A tryptophan sits in a loop of UPF0102 protein E7230_04435, from Eubacteriales, just ahead of a strand and close to a helix. Together, loop, strand and helix formed the site for a designed nanobody. Every structure here came from a model, and every effect on binding was predicted from those structures rather than measured.

The target: MKMRYRKNVGDIGEDFASQLLTNAGYNILERNYRTKAGEIDIIATKNGVLHFIEVKTRNGDQYGYPSEAVDEAKQKRIKKAAEQYLQNRRLAWQNVSIDVYEIMTDLIEGCM

The starting nanobody: EVQLVESGGGLVQAGGSLRLSCVASGISSDSISTAWYRQPPGNERDWVATILSSITRYADSVKGRFTVSRDNAKNTLYLQMNSLEPEDTATYYCWDGLRKIWGQGTLVTVSS

Computed backbone of the complex, before any changes:
Amino acid sequence: MKMRYRKNVGDIGEDFASQLLTNAGYNILERNYRTKAGEIDIIATKNGVLHFIEVKTRNGDQYGYPSEAVDEAKQKRIKKAAEQYLQNRRLAWQNVSIDVYEIMTDLIEGCM
Amino acid sequence: EVQLVESGGGLVQAGGSLRLSCVASGISSDSISTAWYRQPPGNERDWVATILSSITRYADSVKGRFTVSRDNAKNTLYLQMNSLEPEDTATYYCWDGLRKIWGQGTLVTVSS
């Protein structure tokens, strides 16, 4: 029997990230915010800081590569999308942050 | 390597003015956000002001007295502080929300 197993590992990672962020006291405002200039996976707030978050899902076998830095082209797209998000909303915010949130998916089952 | 260097602090009488500068080295002029924080003696670091492109935000305690601005050609963030009060005495820090780095701080002392 073919199980329709959540078609996209990225979708699972975003759901996990959202739940973990909520448990850590973040208030999730929006997911998958898209503009012509760019896309933001999760928009959340904590302690007056508005976080624009990219979620990266990694298999355990692929960890260890330093991709913590967002490349310059992606930084520009995230910046433009963030500016658009803020211009069209009356939000109480103090500061902004761009985050990368990495989810590792292979730990519990070992090699499989 | 990216570094933030603040300058312009010093001793000033109440009612006076100072302009702080934060020079960024190794940063593209496309920095997504820069902000000023301050840490009064014996207290926690408090948010002061943020600039994201043309959007600015200020803490209530400094509205109308402080102005944040940015010169992208010089990679420099400014904080113009007018009508200074003794309660403004603090070490002032700049912050880059993309790279998650602080400057070393510049001390402002406002005498009564």

Numbering runs sequentially along each chain, with no antibody scheme. At the outset, the binder's CDR1 lay against the helix, CDR2 reached that tryptophan, target W93, and CDR3 ran beside the strand.

The first candidate carried A35N, replacing a CDR1 alanine that only grazed target N95. Under this replacement, predicted affinity moved sharply downward, and the binder could not be placed reliably. The position may have had little room for a larger side chain.

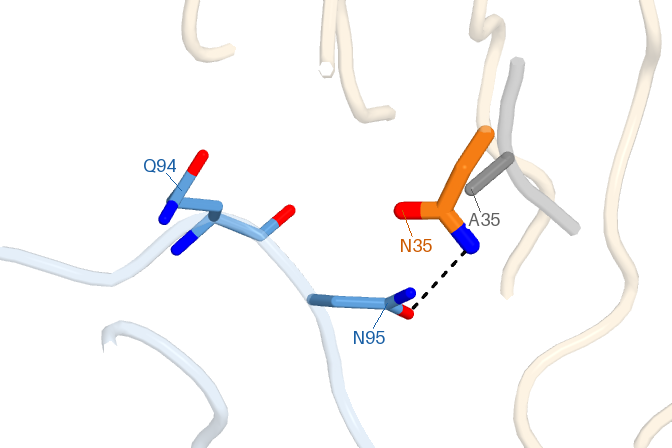
A35N beside target Q94 and N95, with the old side chain gray, the new one orange and target residues blue. The close-ups each come from a single predicted structure, whose polar contacts are dashed; a bond that most other predictions lack is treated as absent in the text.

Next came D30L in CDR1 with T50Y, S53L and R57A in CDR2. D30 had formed a salt bridge to target K76, T50 had hydrogen-bonded to target Q94 and N95, S53 had bonded to target E83, and R57 had rested on target W93. Against the incumbent, still the starting design, this was predicted to be a far poorer binder. No dependable pose emerged, and no single replacement could be blamed.

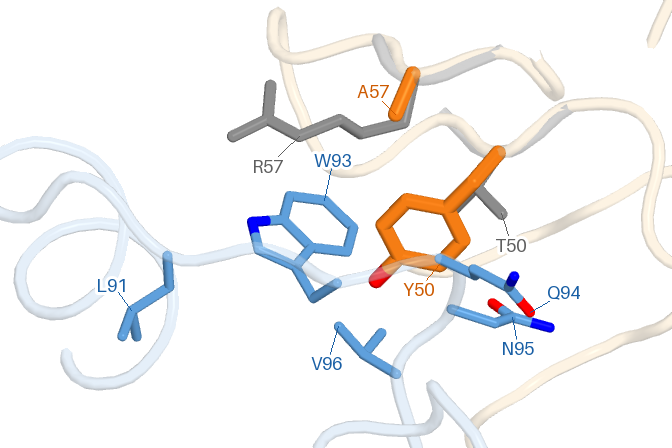
T50Y and R57A, overlaid on the earlier pose, near target W93, Q94 and N95.

A35Y put an aromatic ring in place of the alanine bordering target N95. The expected effect on affinity was strongly detrimental, with no convincing complex. Asparagine and tyrosine differ in chemistry but both outgrow alanine, so crowding was a plausible shared cause.

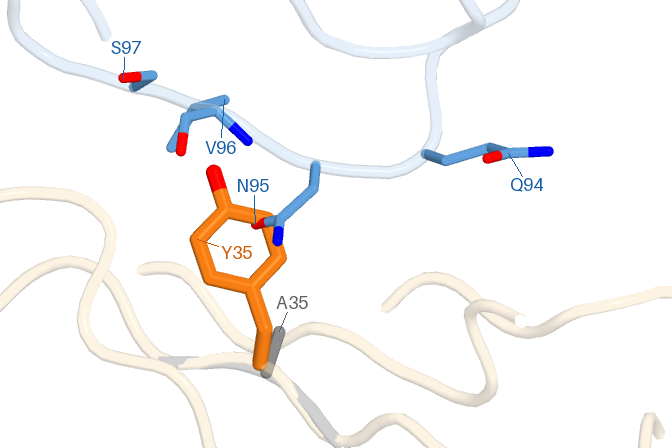
A35Y, overlaid on the earlier pose, near target N95, V96 and S97.

T50Q changed only the CDR2 threonine that hydrogen-bonded to target N95 and the backbone of target Q94. Under it, computed affinity fell steeply and the pose became uncertain. Glutamine can also make hydrogen bonds, but its longer reach probably overshot partners that suited threonine's hydroxyl.

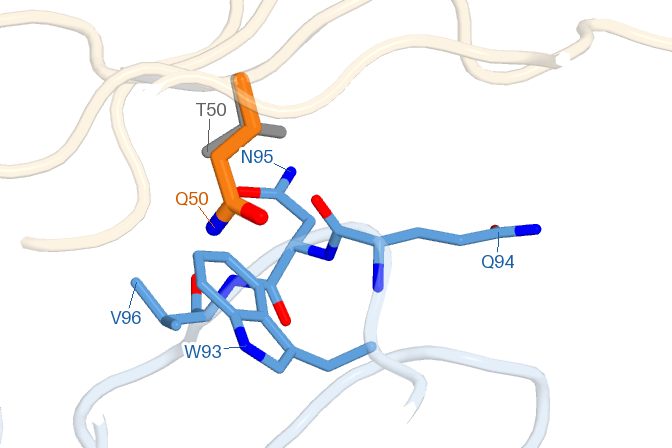
T50Q, overlaid on the earlier pose, near target Q94 and N95.

Another candidate combined S28K and I32Y in CDR1 with T50I and S53A in CDR2. On the target, the old residues had respectively brushed E72, packed against K79 and I98, bonded to Q94 and N95, and bonded to E83. Against the incumbent, the set was predicted to bind much more weakly, with no settled pose. Losing the hydroxyls at 50 and 53 may have contributed.

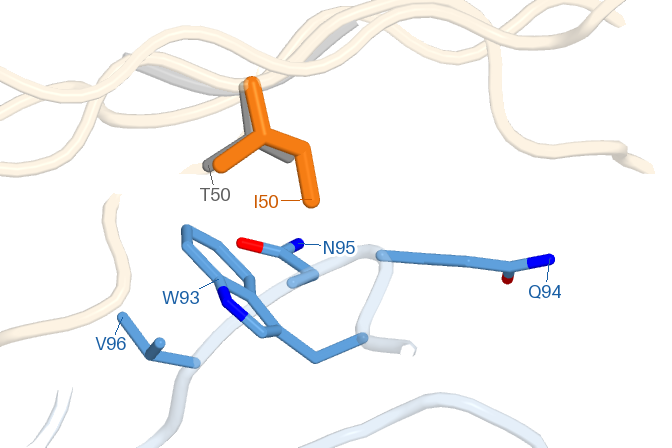
T50I, overlaid on the earlier pose, near target Q94 and N95.

I32D, T50Y, L52W and R57Y came together. I32 had leaned on target K79 and I98, T50 had bonded to target Q94 and N95, and L52 and R57 had touched target E83 and W93 respectively. The modelled effect was severely detrimental. Without a trustworthy pose, a charge beside the target's hydrophobic I98 and an overcrowded CDR2 both remained possible causes.

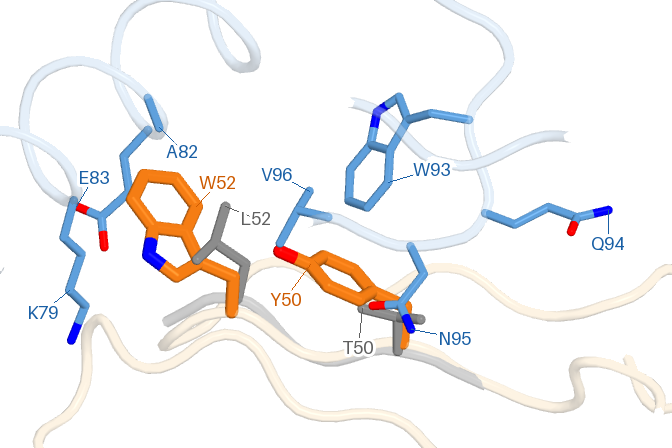
L52W and T50Y, overlaid on the earlier pose, near target E83, Q94 and N95.

K100H replaced a CDR3 lysine that made a salt bridge to target D99 and a hydrogen bond to the backbone of target I98. Under K100H, predicted affinity moved upward, and this candidate became the incumbent. Histidine kept the backbone bond, packed against target D99 and hydrogen-bonded to both it and target S97. A compact polar ring seemed to fit the strand better than a flexible charge. Elsewhere, binder I55 and R57 gained contacts with target L86 and L91, while binder S31 lost its bond to target K79.

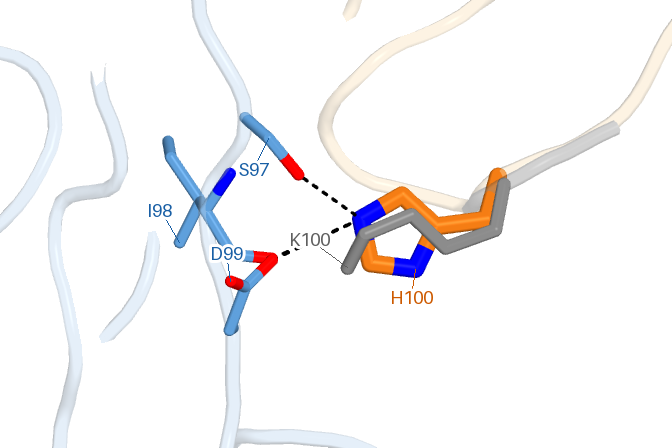
K100H beside target S97, I98 and D99.

The following candidate joined S29Y, I32L and S33A in CDR1 to L52F in CDR2. In the incumbent, S29 had no steady partner, I32 and S33 only skimmed target K79 and V96, and L52 lay against target E83. The combination was predicted to make a better binder, and all four replacements were carried forward. The new phenylalanine spanned target A82, E83, L86 and V96, and L32 packed against target K79 and I98, while Y29 and A33 made no lasting contact. Filling the hydrophobic space between helix and strand was a likely explanation, though no replacement was isolated.

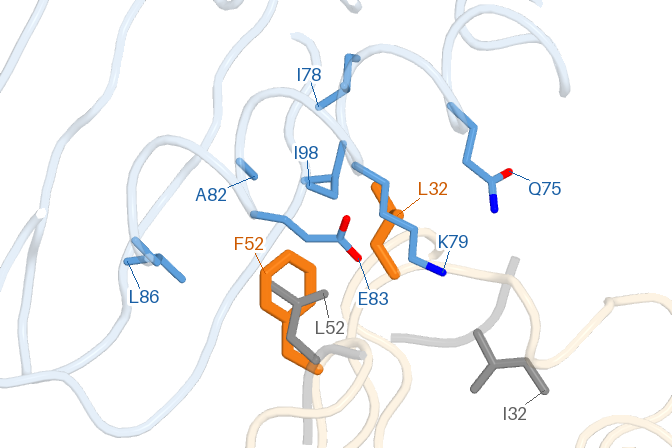
L52F and I32L among target K79, A82, E83, L86 and I98.

R57I replaced the CDR2 arginine that lay on target W93 and hydrogen-bonded to the backbone of target L91 and W93. The predicted effect on affinity was detrimental. Isoleucine still touched the tryptophan but made neither bond, and the bonds from binder T50 to target N95 and binder S53 to target E83 also disappeared. Packing alone apparently could not anchor CDR2.

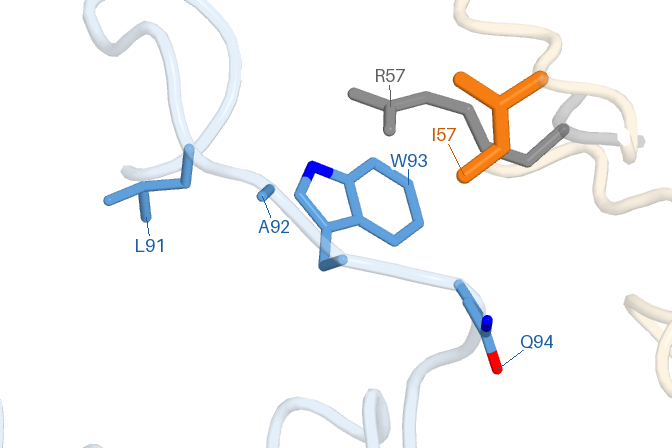
R57I beside target L91 and W93.

D30I in CDR1 was tried with G97I, R99L and H100Y in CDR3. D30 had grazed target K79, G97 had paired backbone to backbone with target I98, R99 had no regular partner, and H100 had bonded to target S97, I98 and D99. Under these replacements, computed affinity dropped a long way, leaving no reliable pose. Disturbed pairing along the strand was one possible reason.

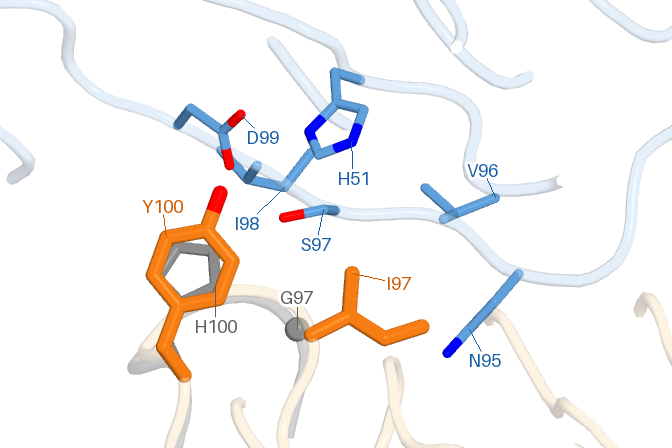
H100Y and G97I, overlaid on the earlier pose, along target S97, I98 and D99.

T50Q then returned on the newer incumbent, where threonine still bonded to target Q94 and N95. It was predicted to leave a far poorer binder, again without a credible complex. The same result in two backgrounds suggested a local need for threonine's short reach.

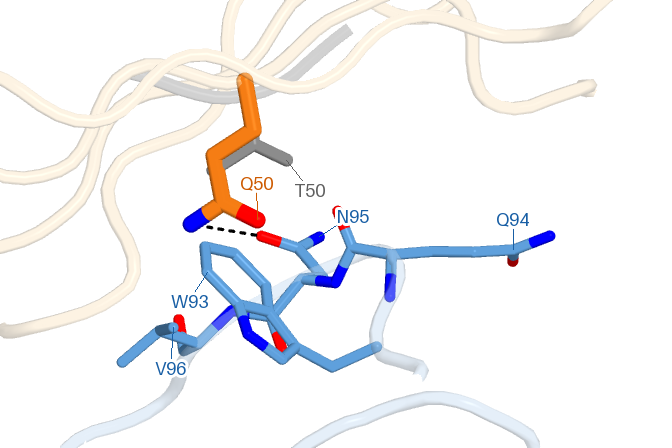
T50Q beside target Q94 and N95.

D30E, I55W, G97H and H100Y involved all three CDRs. D30 had been at the edge of target K79, I55 had packed against target L86 and W93, and G97 and H100 had held the target strand. The expected effect was heavily detrimental, and the binder found no clear position. H100Y had now appeared in two large losses, which made it a suspect, although it never came alone.

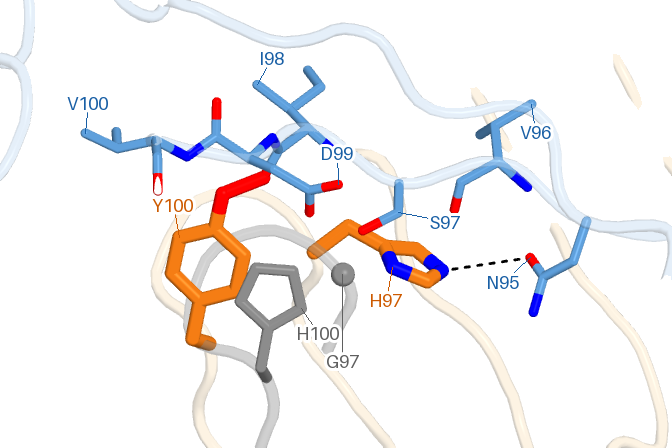
H100Y and G97H along target S97, I98 and D99.

S31N and L32I in CDR1 arrived with L98R and R99K in CDR3. L32 had packed against target K79 and I98, and binder L98 against target Q75 and I98, while S31 and R99 had no stable partners. Under this set, predicted affinity moved downward. R98 hydrogen-bonded to target Q75 and N31 made glancing contacts, but I32 and K99 held nothing, and binder G97 lost its backbone bond. A looser grip around target I98 probably outweighed the new bond.

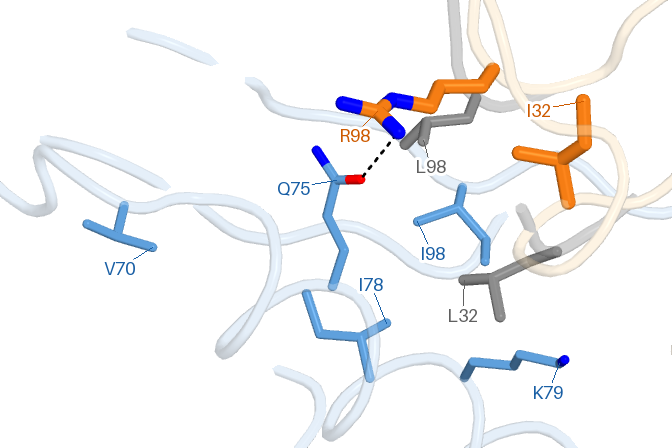
L98R and L32I near target Q75, K79 and I98.

G97W put the largest side chain on the CDR3 glycine whose backbone paired with target I98. Against the incumbent, binding was predicted to be about unchanged, so glycine stayed. Tryptophan preserved the pairing and packed against target F52, K79, V96, S97 and I98. The contacts did not explain why this brought no gain, but bulk alone at 97 now seemed an unlikely cause of the earlier losses.

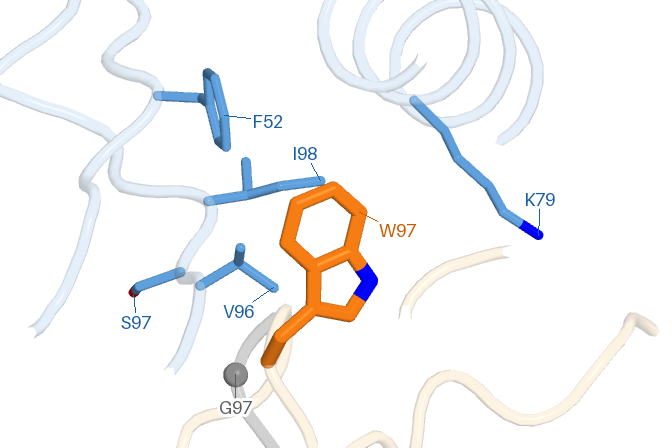
G97W among target F52, K79, V96 and I98.

D30M replaced the CDR1 aspartate, which by then only brushed target K79. The predicted effect on affinity was beneficial, and the candidate became the incumbent. The backbones of binder M30 and L32 both hydrogen-bonded to target Q75, and binder A33 reached target I98, though binder F52 lost touch with target E83. Since methionine's bond came from its backbone, removing a negative charge may simply have let the loop settle against the helix.

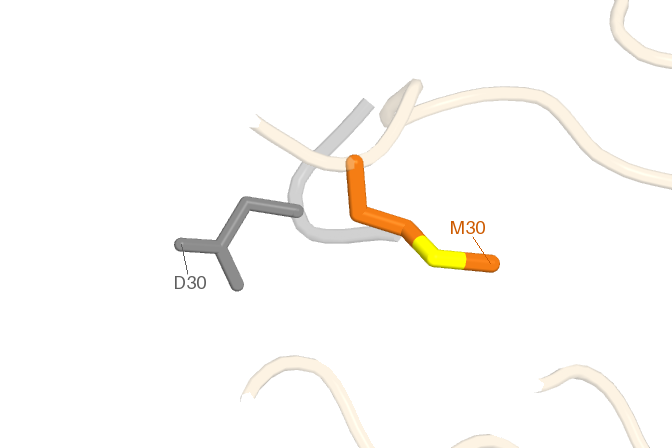
D30M, with no target residue close enough to be drawn.

L32I, now alone, reshaped a CDR1 leucine that packed against target Q75 and K79 and bonded to Q75 through its backbone. Under it, modelled affinity barely moved, and leucine was retained. Isoleucine kept those contacts and added target I98, suggesting that either branching pattern fitted in this background.

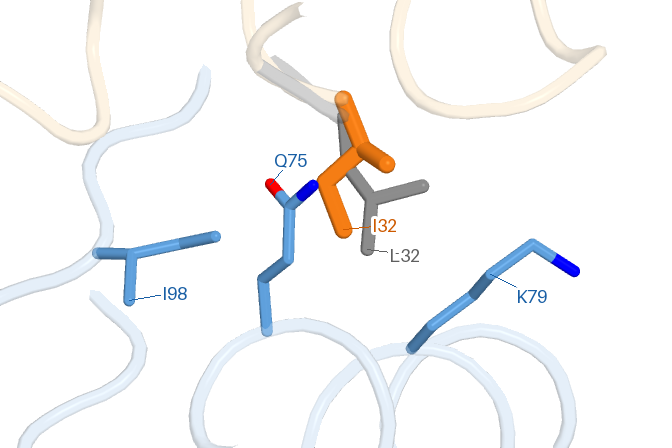
L32I beside target Q75, K79 and I98.

Y29H, S31Q, R57M and G97V formed the next candidate. Y29 by now lay against target D71, E72 and Q75, bonding to the E72 backbone, while S31 skimmed target Q75, R57 held target W93 and G97 paired with target I98. Against the incumbent, this was predicted to be a much poorer binder, with no well-defined pose. Several anchors had changed at once, so the cause stayed open.

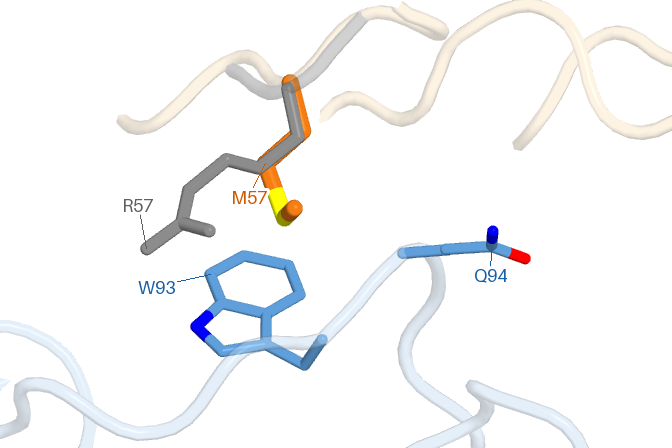
R57M, overlaid on the earlier pose, near target W93 and Q94.

R57F exchanged the arginine that both covered target W93 and bonded to its backbone for an aromatic ring. The computed effect was strongly detrimental. Phenylalanine went to target L86 and V96 instead of stacking on the tryptophan, and binder I55 lost its hold on W93 too. As with isoleucine, the missing polar tip probably left the target loop poorly held.

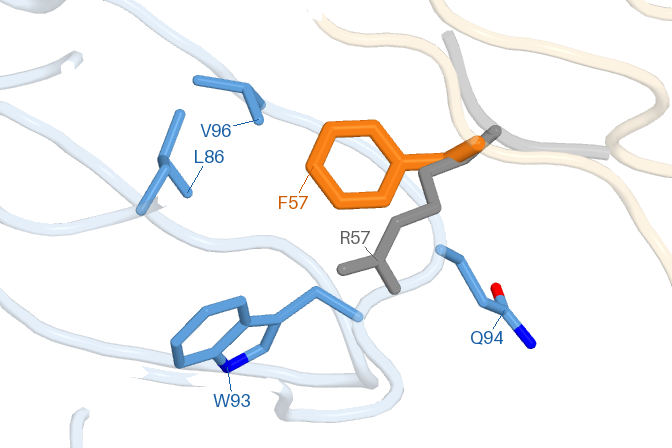
R57F near target L86, W93 and V96.

L32F enlarged the CDR1 leucine lying against target Q75 and K79. Under L32F, predicted affinity stayed about level, and the incumbent stood. The ring packed against target Q75, K79 and I98, and binder Y29 gained a bond to Q75. However, the backbone bonds from binder positions 30 and 32 vanished, as did A33's contact with target I98, so gains and losses may have cancelled.

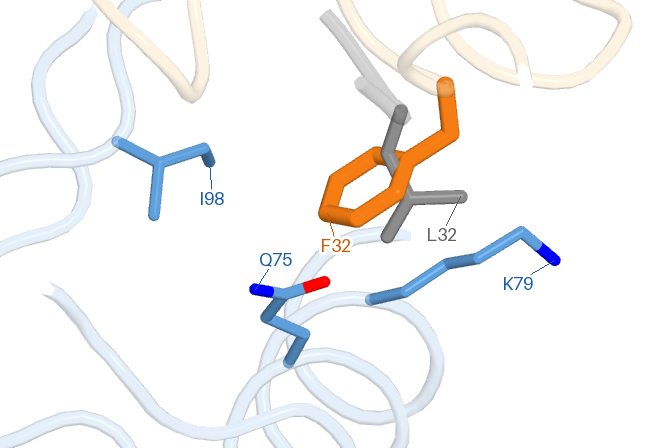
L32F beside target Q75, K79 and I98.

The best design overall was the incumbent established by D30M. It carried S29Y, D30M, I32L, S33A, L52F and K100H, and was predicted to bind far better than the start, with a confidently modelled interface.

Its sequence: EVQLVESGGGLVQAGGSLRLSCVASGISYMSLATAWYRQPPGNERDWVATIFSSITRYADSVKGRFTVSRDNAKNTLYLQMNSLEPEDTATYYCWDGLRHIWGQGTLVTVSS

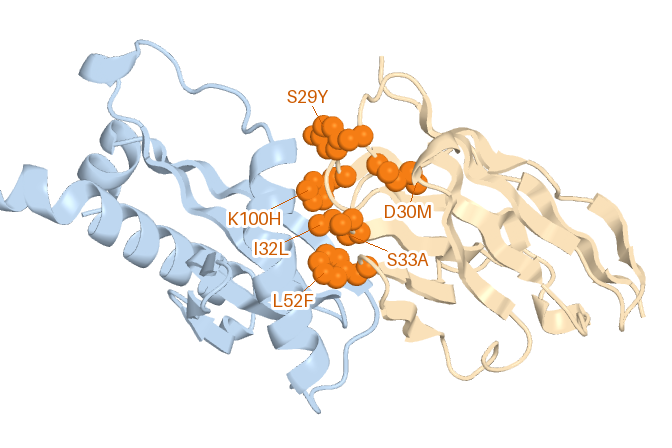
The final complex, with the target pale blue, the binder pale orange and side chains that differ from the start as orange spheres.

The predictions favored a binder that met the target's loop and strand with well-placed hydrogen bonds. That meant a short threonine at binder position 50 for target Q94 and N95, alongside framework Y37 and W47, and an arginine at 57 to cover target W93 and bond to its backbone. In CDR3, it meant backbone pairing from position 97 to target I98, and histidine at 100 for target S97 and D99.

Toward the helix, the favored side chains were mostly hydrophobic. Phenylalanine at binder position 52 reached target A82, L86 and V96, and tyrosine at 29 lay by target E72, though both arrived as part of a group. Methionine was preferred to aspartate at 30, and position 32 accepted leucine, isoleucine or phenylalanine. The predictions argued against enlarging binder A35, lengthening T50, making R57 purely hydrophobic or loosening the pairing with the strand, and extra packing did not by itself guarantee a gain.